Student: The target is a helix-turn-helix family protein from Bacillales: MSNKRENLIILRGEKSRREIAAILEITPQMLGAIERGSRTPSLNLAKKIADLYNKPIDDIFFNLKGNEMCLL

The starting binder is a nanobody: EVQLQESGGGLVQAGGSLRLSCAASGSISSYNLMGWYRQAPGKQREVVAVITRRGTINYVDSVKGRFTISRDNAKNTVYLQMNSLKPEDTAVYYCNVQRFGYPKGEEWGKGTLVTVSS

This is the structural model for those sequences.
Amino acid sequence: MSNKRENLIILRGEKSRREIAAILEITPQMLGAIERGSRTPSLNLAKKIADLYNKPIDDIFFNLKGNEMCLL
Amino acid sequence: EVQLQESGGGLVQAGGSLRLSCAASGSISSYNLMGWYRQAPGKQREVVAVITRRGTINYVDSVKGRFTISRDNAKNTVYLQMNSLKPEDTAVYYCNVQRFGYPKGEEWGKGTLVTVSS
């Protein structure tokens, strides 16, 4: 199932996965899996991502392009 | 966009302290992330300390308890207080601001050298 979270990749922008993963205190591999949609972040990690990007958690995990529900 | 200028670097003995400042040429209140990175010789640039627009602070593990980031939005300035310095803290320290979700939303300073001697 193709559940790539393109909004996360766009939000990360010019920073590397390594840099963002270090800020979030996870591995770059874990961040990549979350961005590709192969892993779902914990509630605590999802809240850290939302704070980092200054977006409501629903804007990150519920979007108009897809039917992805924020059930994590 | 804004220009960033670091100051406060220098030579210090192990166990000493330094305070870095990063003055922005304009308002930093619209940026989502601001903070400090460092690059030691032969290594990749790494995050040291960041503060989000909402005020959440994150540190790399190796500096937790020793370094403190702060900001003064009225002065468009970000600070890094570095205590209990170790030789492994030797690096060029860079200030960075980021506006996520925008093209060219990132700005870097020129860097300031911190050397910690034994």
């Amino acid at each position: 199932m193709s559940n790539k979270r393109e909004n996360l990749i766009i939000l990360r922008g010019e920073k590397s996965r390594r840099e963002i993963a270090a800020i979030l205190e996870i591995t770059p591999q874990m961040l990549g899996a979350i961005e590709r949609g192969s892993r779902t972040p914990s509630l605590n990690l999802a809240k850290k991502i939302a704070d980092l990007y200054n977006k409501p958690i629903d804007d990150i995990f519920f979007n108009l392009k897809g039917n992805e529900m924020c059930l994590l | 966009e804004v220009q960033l200028q670091e100051s406060g670097g220098g030579l210090v003995q192990a166990g000493g302290s330094l305070r870095l400042s990063c003055a922005a040429s304009g308002s930093i209140s619209s940026y989502n992330l601001m903070g400090w990175y460092r690059q030691a010789p032969g290594k990749q640039r790494e995050v040291v300390a960041v503060i989000t627009r909402r005020g959440t602070i994150n540190y790399v593990d190796s500096v937790k308890g020793r370094f403190t980031i702060s900001r003064d939005n009225a002065k468009n300035t970000v600070y890094l207080q570095m205590n209990s310095l170790k030789p492994e803290d030797t690096a060029v320290y860079y200030c960075n601001v980021q506006r996520f979700g925008y093209p060219k939303g990132e700005e870097w300073g020129k860097g300031t050298l911190v050397t910690v001697s034994s």

All structures and binding effects discussed here are computed predictions rather than experimental findings.

Numbering sequentially along each chain, how is the favourability of binding affected by giving the binder isoleucine in place of Leu33, tryptophan in place of Tyr59 and leucine in place of Phe100?

Tutor: It is predicted to go down. Binder Phe100 originally nestles among target Leu11, Lys15, Ile20, Leu52 and Tyr53, and binder Leu33 also meets Leu52. Leucine may underfill that largely hydrophobic patch, but the variant cannot be placed reliably.

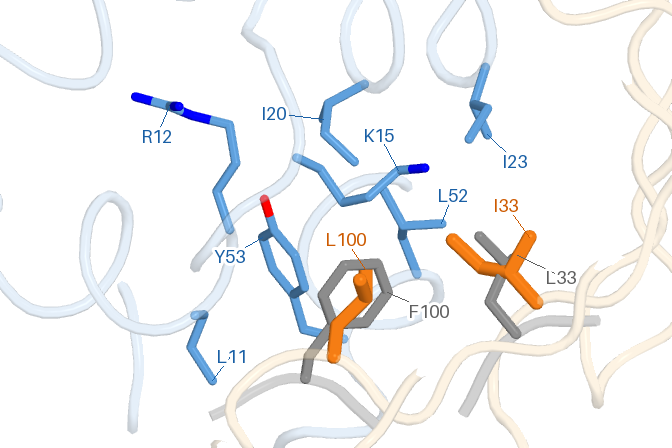
Binder mutations to Leu100 and Ile33 near target Leu11 and Leu52, with old side chains gray, new ones orange and target residues blue. Throughout, dashed lines are the polar contacts of just the one model drawn; a bond that most other predictions lack is treated as absent in the text.

Student: Do glycine in place of Asn96, valine in place of Gly101 and asparagine in place of Lys104 give better affinity?

Tutor: No, poorer predicted affinity. The new pose is uncertain, but glycine has no side chain to reproduce Asn96's hydrogen bond to target Lys15.

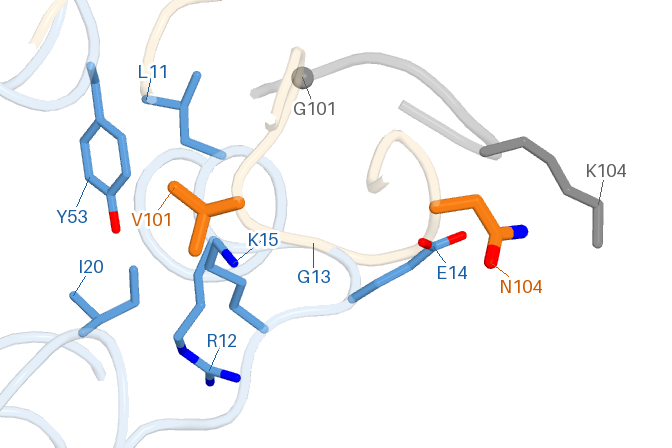
Binder mutations to Val101 and Asn104, overlaid on the earlier pose near target Leu11 and Lys15.

Student: Do tryptophan in place of Asn32, serine in place of Asn96 and tyrosine in place of Phe100 compromise recognition?

Tutor: Yes, modelled recognition suffers, and no dependable pose emerges. Serine may fall short of target Lys15, while tyrosine brings a hydroxyl into mostly nonpolar surroundings.

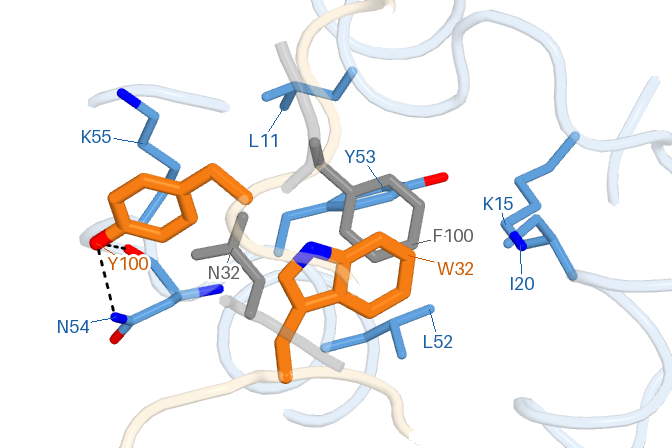
Binder mutations to Tyr100 and Trp32 near target Leu52, Tyr53 and Asn54.

Student: Is binding predicted to strengthen with valine in place of Met34, aspartate in place of Asn58 and glutamate in place of Gln98?

Tutor: No, it appears weaker. Binder Asn58 rests against target Ile23, where a charge could be costly to bury. The variant's own contacts are unresolved.

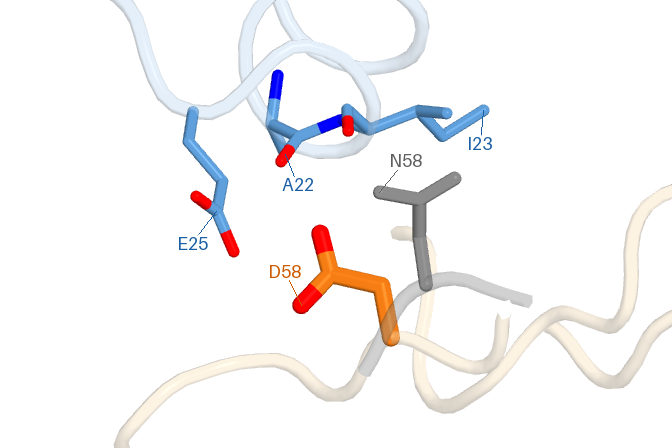
The binder mutation to Asp58 near target Ala22, Ile23 and Glu25.

Student: Up, down or flat: where does binding go with alanine in place of Val50, histidine in place of Asn96 and valine in place of Gly101?

Tutor: Down, in the prediction. Alanine may cover target Ile23 less well than Val50, and histidine may disturb the hydrogen bond to target Lys15, though no trustworthy pose confirms either.

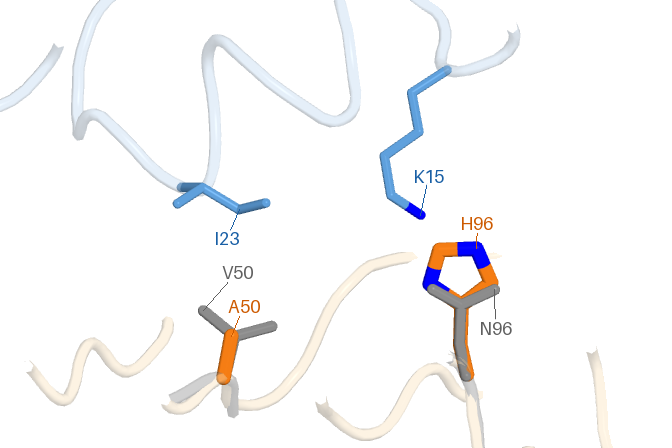
Binder mutations to His96 and Ala50, overlaid on the earlier pose near target Lys15 and Ile23.

Student: Is binding tighter or looser with phenylalanine in place of Leu33, lysine in place of Arg54 and arginine in place of Gly101?

Tutor: Looser, as modelled, with uncertain geometry. Binder Arg54 originally hydrogen-bonds to target Asn54. Lysine might lose that bond, and the two enlarged residues might crowd target Leu52 and Leu11.

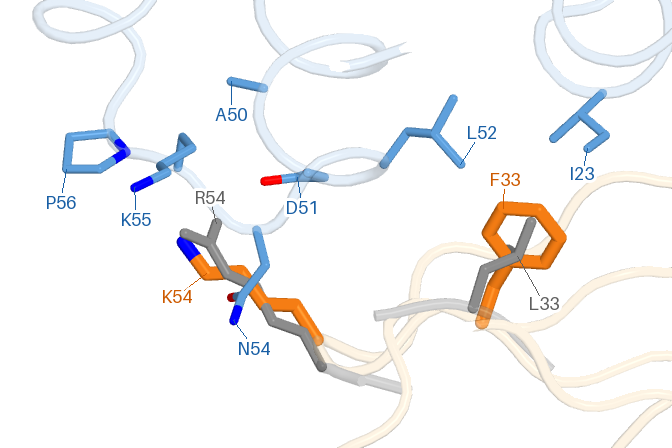
Binder mutations to Lys54 and Phe33 near target Asp51, Leu52 and Asn54.

Student: How does binding favourability respond to proline in place of Arg54, lysine in place of Asn58 and lysine in place of Glu106?

Tutor: It is computed to fall. Binder Glu106 forms a salt bridge with target Lys15, so reversing its charge plausibly brings repulsion. There is no firm pose to check.

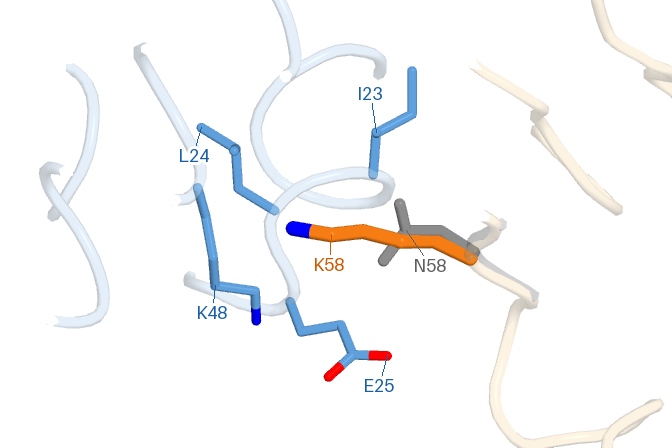
The binder mutation to Lys58, overlaid on the earlier pose near target Ile23 and Glu25.

Student: Do tyrosine in place of Arg54 and asparagine in place of Thr56 improve affinity?

Tutor: No, expected affinity is poorer. Both original residues engage target Asp51, Thr56 through a hydrogen bond. The replacements may suit that carboxylate less well, but their placement is unclear.

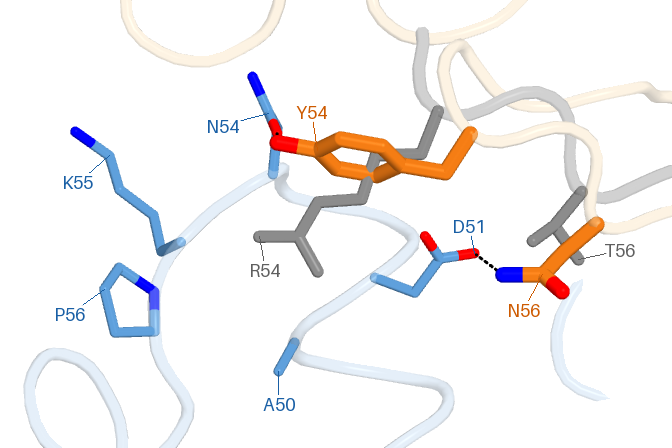
Binder mutations to Tyr54 and Asn56 near target Asp51 and Asn54.

Student: Do aspartate in place of Asn32 and tyrosine in place of Phe100 compromise recognition?

Tutor: Yes, predicted recognition is compromised. Binder Asn32 only grazes the target, whereas Phe100 packs extensively, so the added hydroxyl is a suspect. Without a settled pose or separate mutations, that remains an inference.

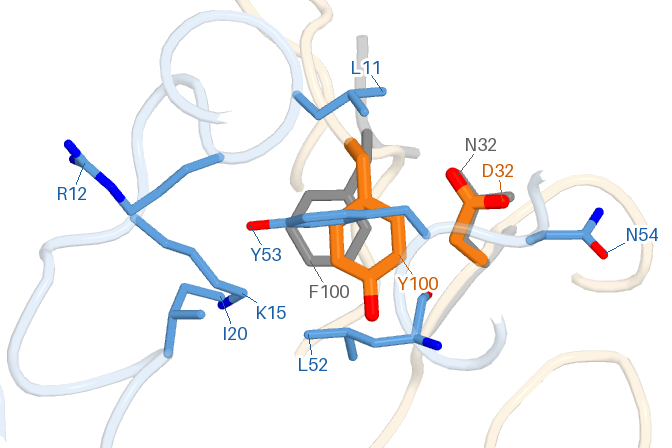
Binder mutations to Tyr100 and Asp32, overlaid on the earlier pose near target Leu11, Tyr53 and Asn54.

Student: Is binding predicted to strengthen with threonine in place of Val50 and phenylalanine in place of Asn58?

Tutor: Yes, it appears stronger, and this variant replaces the starting design as the incumbent. Thr50 keeps contact with target Ile23, while Phe58 spreads across target Ala22, Ile23 and Glu25, probably covering that surface better than asparagine.

Elsewhere, binder Gly101 gains a backbone hydrogen bond to target Leu11, although some framework contacts with target Arg18 and Ile23 disappear.

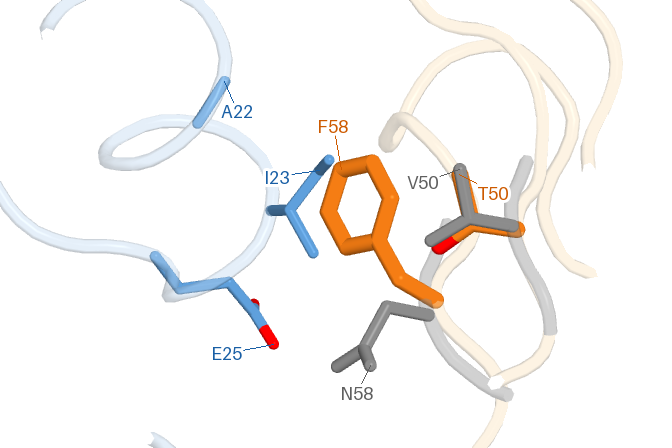
Binder mutations to Phe58 and Thr50 near target Ala22, Ile23 and Glu25.

Student: Up, down or flat with aspartate in place of Asn32, valine in place of Thr50 and tyrosine in place of Gln98?

Tutor: Predicted binding goes down. Tyr98 trades a hydrogen bond to target Lys15 for bonds to the backbone of target Arg12 and Glu14. However, Asp32 and Val50 now only brush target Asn54 and Ile23, respectively, and binder Leu33 and Thr52 lose hold of target Leu52 and Asp51. Those losses may outweigh the gain.

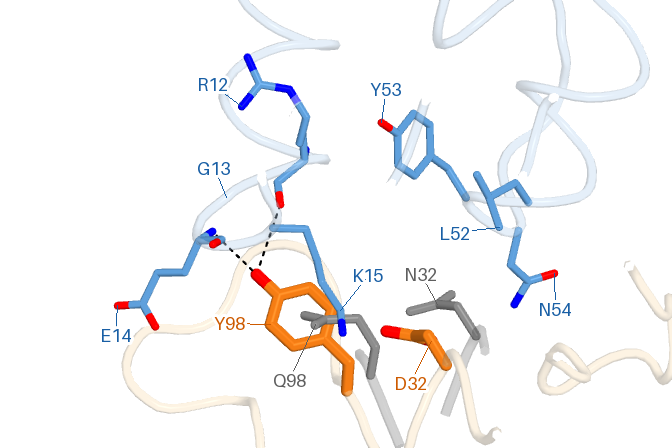
Binder mutations to Tyr98 and Asp32 near target Arg12, Glu14, Lys15 and Asn54.

Student: Tighter or looser than the incumbent with serine in place of Thr50, phenylalanine in place of Arg54 and asparagine in place of Phe100?

Tutor: Far looser, by prediction, with no credible pose. Small, polar asparagine probably cannot replace the ring lying against target Leu11, Leu52 and Tyr53, though the other mutations may contribute.

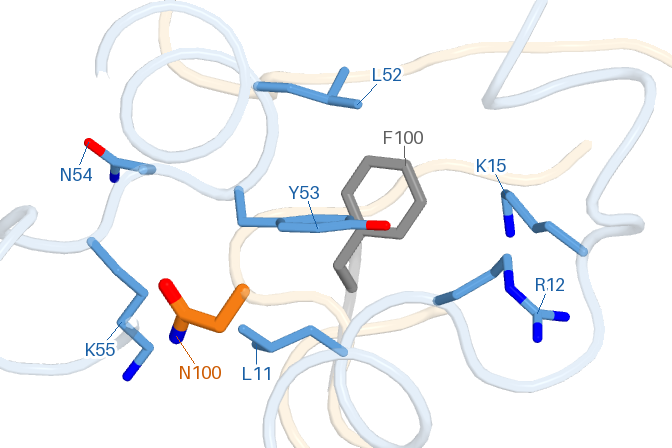
The binder mutation to Asn100 near target Leu11, Leu52 and Tyr53.

Student: How is binding favourability affected by aspartate in place of Asn32, proline in place of Gly101 and proline in place of Tyr102?

Tutor: It is predicted to rise, and all three join the incumbent. Asp32 adds a hydrogen bond to target Asn54, which binder Arg53 now also touches. Pro101 exchanges the backbone hydrogen bond to target Leu11 for packing, while binder Tyr37 and Asn96 lose their bonds to target Lys15.

The prolines may stiffen CDR3 in a useful shape. Asp32 also appears in two losing steps, so any benefit from it seems to depend on context.

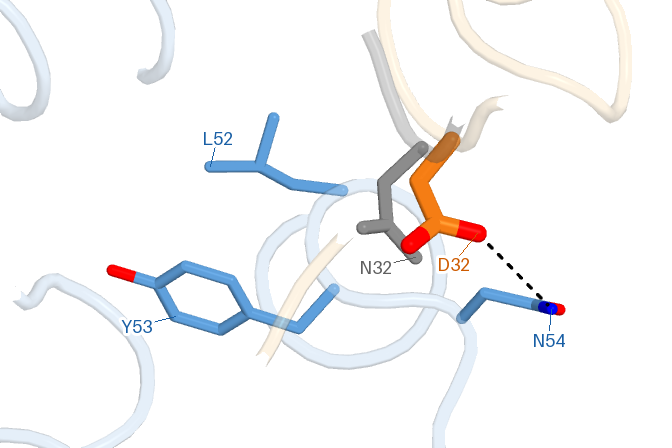
The binder mutation to Asp32 near target Leu52, Tyr53 and Asn54.

Student: Do serine in place of Arg54 and aspartate in place of Glu106 give better affinity?

Tutor: No, predicted affinity is about equal, so the incumbent stays. Ser54 hydrogen-bonds to target Asp51 where arginine packs against it. Asp106 keeps the salt bridge to target Lys15 but sits near the like-charged target Glu14, so gains and costs may cancel.

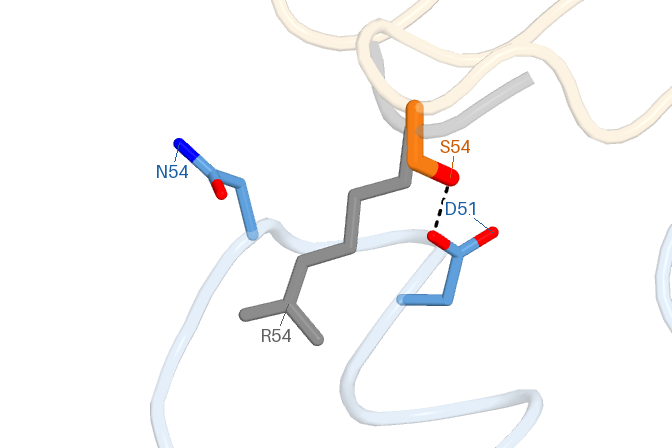
The binder mutation to Ser54 near target Asp51 and Asn54.

Student: Do histidine in place of Arg53 and leucine in place of Phe58 compromise recognition?

Tutor: Yes, severely in the prediction, leaving the pose undetermined. Leucine may not match the ring's spread over target Ala22, Ile23 and Glu25, and histidine may lose the contact with target Asn54.

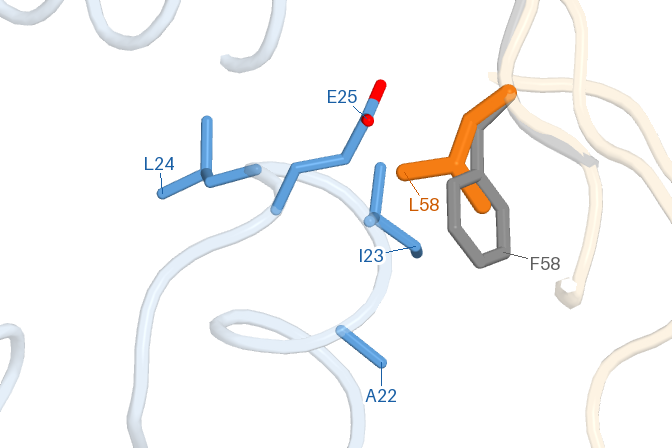
The binder mutation to Leu58, overlaid on the earlier pose near target Ala22, Ile23 and Glu25.

Student: Is stronger binding predicted with tyrosine in place of Asp32, tyrosine in place of Arg54 and arginine in place of Phe100?

Tutor: No, it appears far weaker. The new contacts are unknown, but Arg100 would put charge against target Leu11 and Leu52, and Tyr32 removes the carboxylate that bonds to target Asn54.

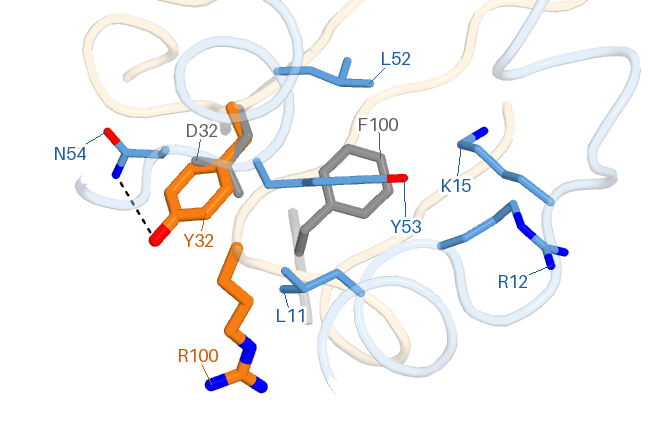
Binder mutations to Tyr32 and Arg100 near target Leu11, Leu52 and Asn54.

Student: Up, down or flat with isoleucine in place of Asp32 and leucine in place of Phe100?

Tutor: Sharply down, as computed, without a reliable pose. Isoleucine's side chain cannot hydrogen-bond to target Asn54, and leucine, though hydrophobic, lacks the broad face that Phe100 offers target Leu52 and Tyr53. Either could matter.

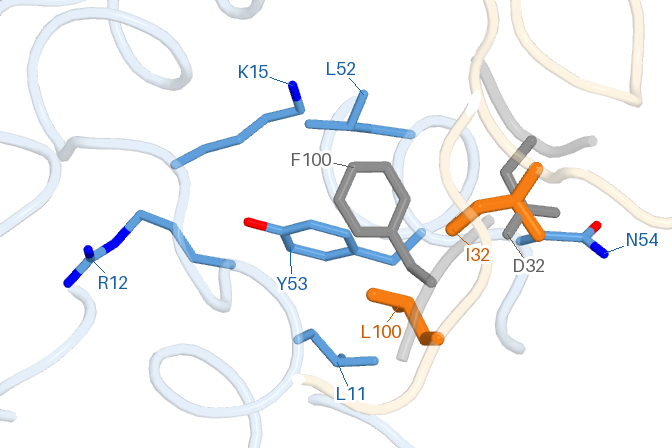
Binder mutations to Leu100 and Ile32 near target Leu52, Tyr53 and Asn54.

Student: Tighter or looser with serine in place of Thr52 and glutamine in place of Phe58?

Tutor: Much looser is the prediction, and the arrangement is uncertain. Serine keeps the hydroxyl that bonds to target Asp51 but offers less packing, while polar glutamine probably covers target Ile23 poorly.

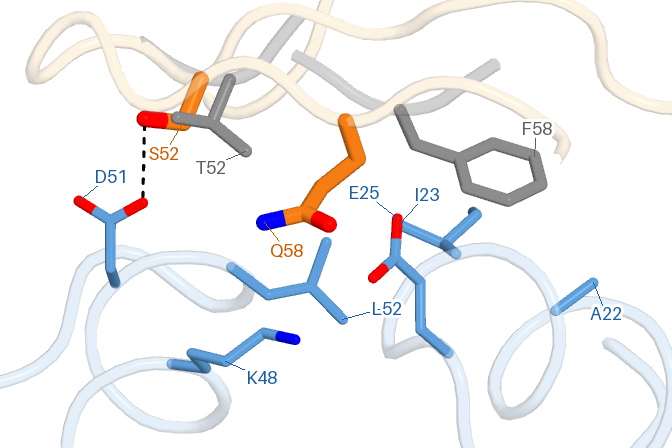
Binder mutations to Gln58 and Ser52 near target Ile23 and Asp51.

Student: How does binding favourability change with methionine in place of Arg53, serine in place of Arg54 and valine in place of Gln98?

Tutor: It is predicted to go up, making this the incumbent. Met53 and Val98 preserve packing against target Asn54 and Lys15, respectively, and Ser54 hydrogen-bonds to target Asp51. Target Lys15 regains its bond to binder Tyr37 and contacts binder Pro102 instead of Phe100. Ser54 also appears in a neutral step, and no single mutation can take the credit.

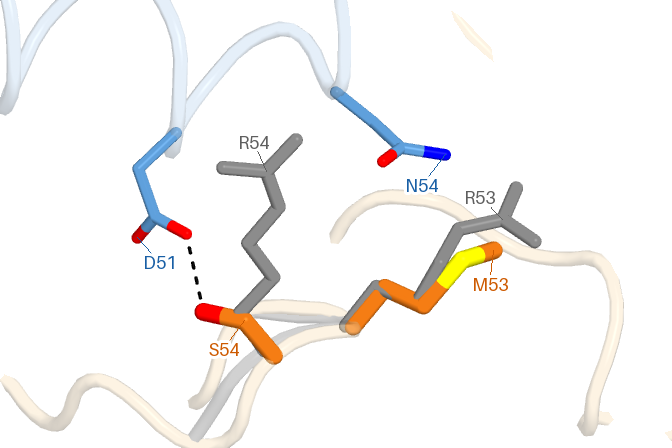
Binder mutations to Ser54 and Met53 near target Asp51 and Asn54.

Student: Which design is best overall?

Tutor: This incumbent, which is predicted to bind far better than the start and has a confidently modelled interface. It carries Asp32, Thr50, Met53, Ser54, Phe58, Val98, Pro101 and Pro102: EVQLQESGGGLVQAGGSLRLSCAASGSISSYDLMGWYRQAPGKQREVVATITMSGTIFYVDSVKGRFTISRDNAKNTVYLQMNSLKPEDTAVYYCNVVRFPPPKGEEWGKGTLVTVSS

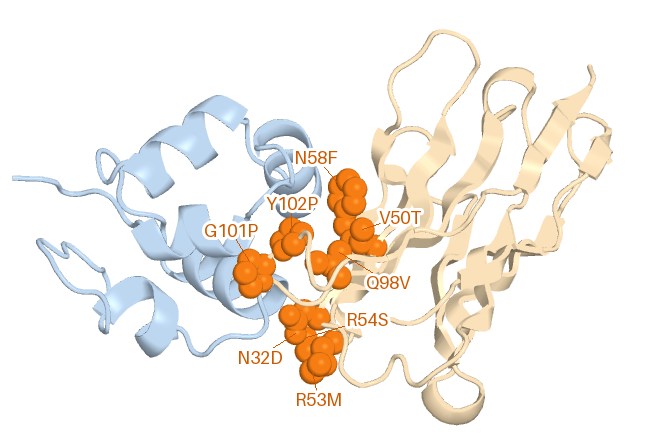
The final complex, with the target pale blue, the binder pale orange and side chains that differ from the start as orange spheres.

Student: What does this target want from a binder?

Tutor: The predictions favour two aromatic anchors. Binder Phe100 covers target Leu11, Leu52 and Tyr53, flanked by binder Leu33 and Pro101. Binder Phe58 covers target Ile23, helped by binder Val47 and Thr50. A proline-rich CDR3 follows the target from Leu11 to Lys15.

Around these, they favour matched polar groups: hydroxyls at binder positions 52, 54 and 56 for target Asp51, binder Asp32 for target Asn54, binder Tyr37 and Glu106 for target Lys15, and binder Lys64 for target Glu25.

They argue against replacing either phenylalanine, even with leucine, adding a hydroxyl to Phe100, or reversing the charge of Glu106. Because the mutations always come in groups, each preference is an inference.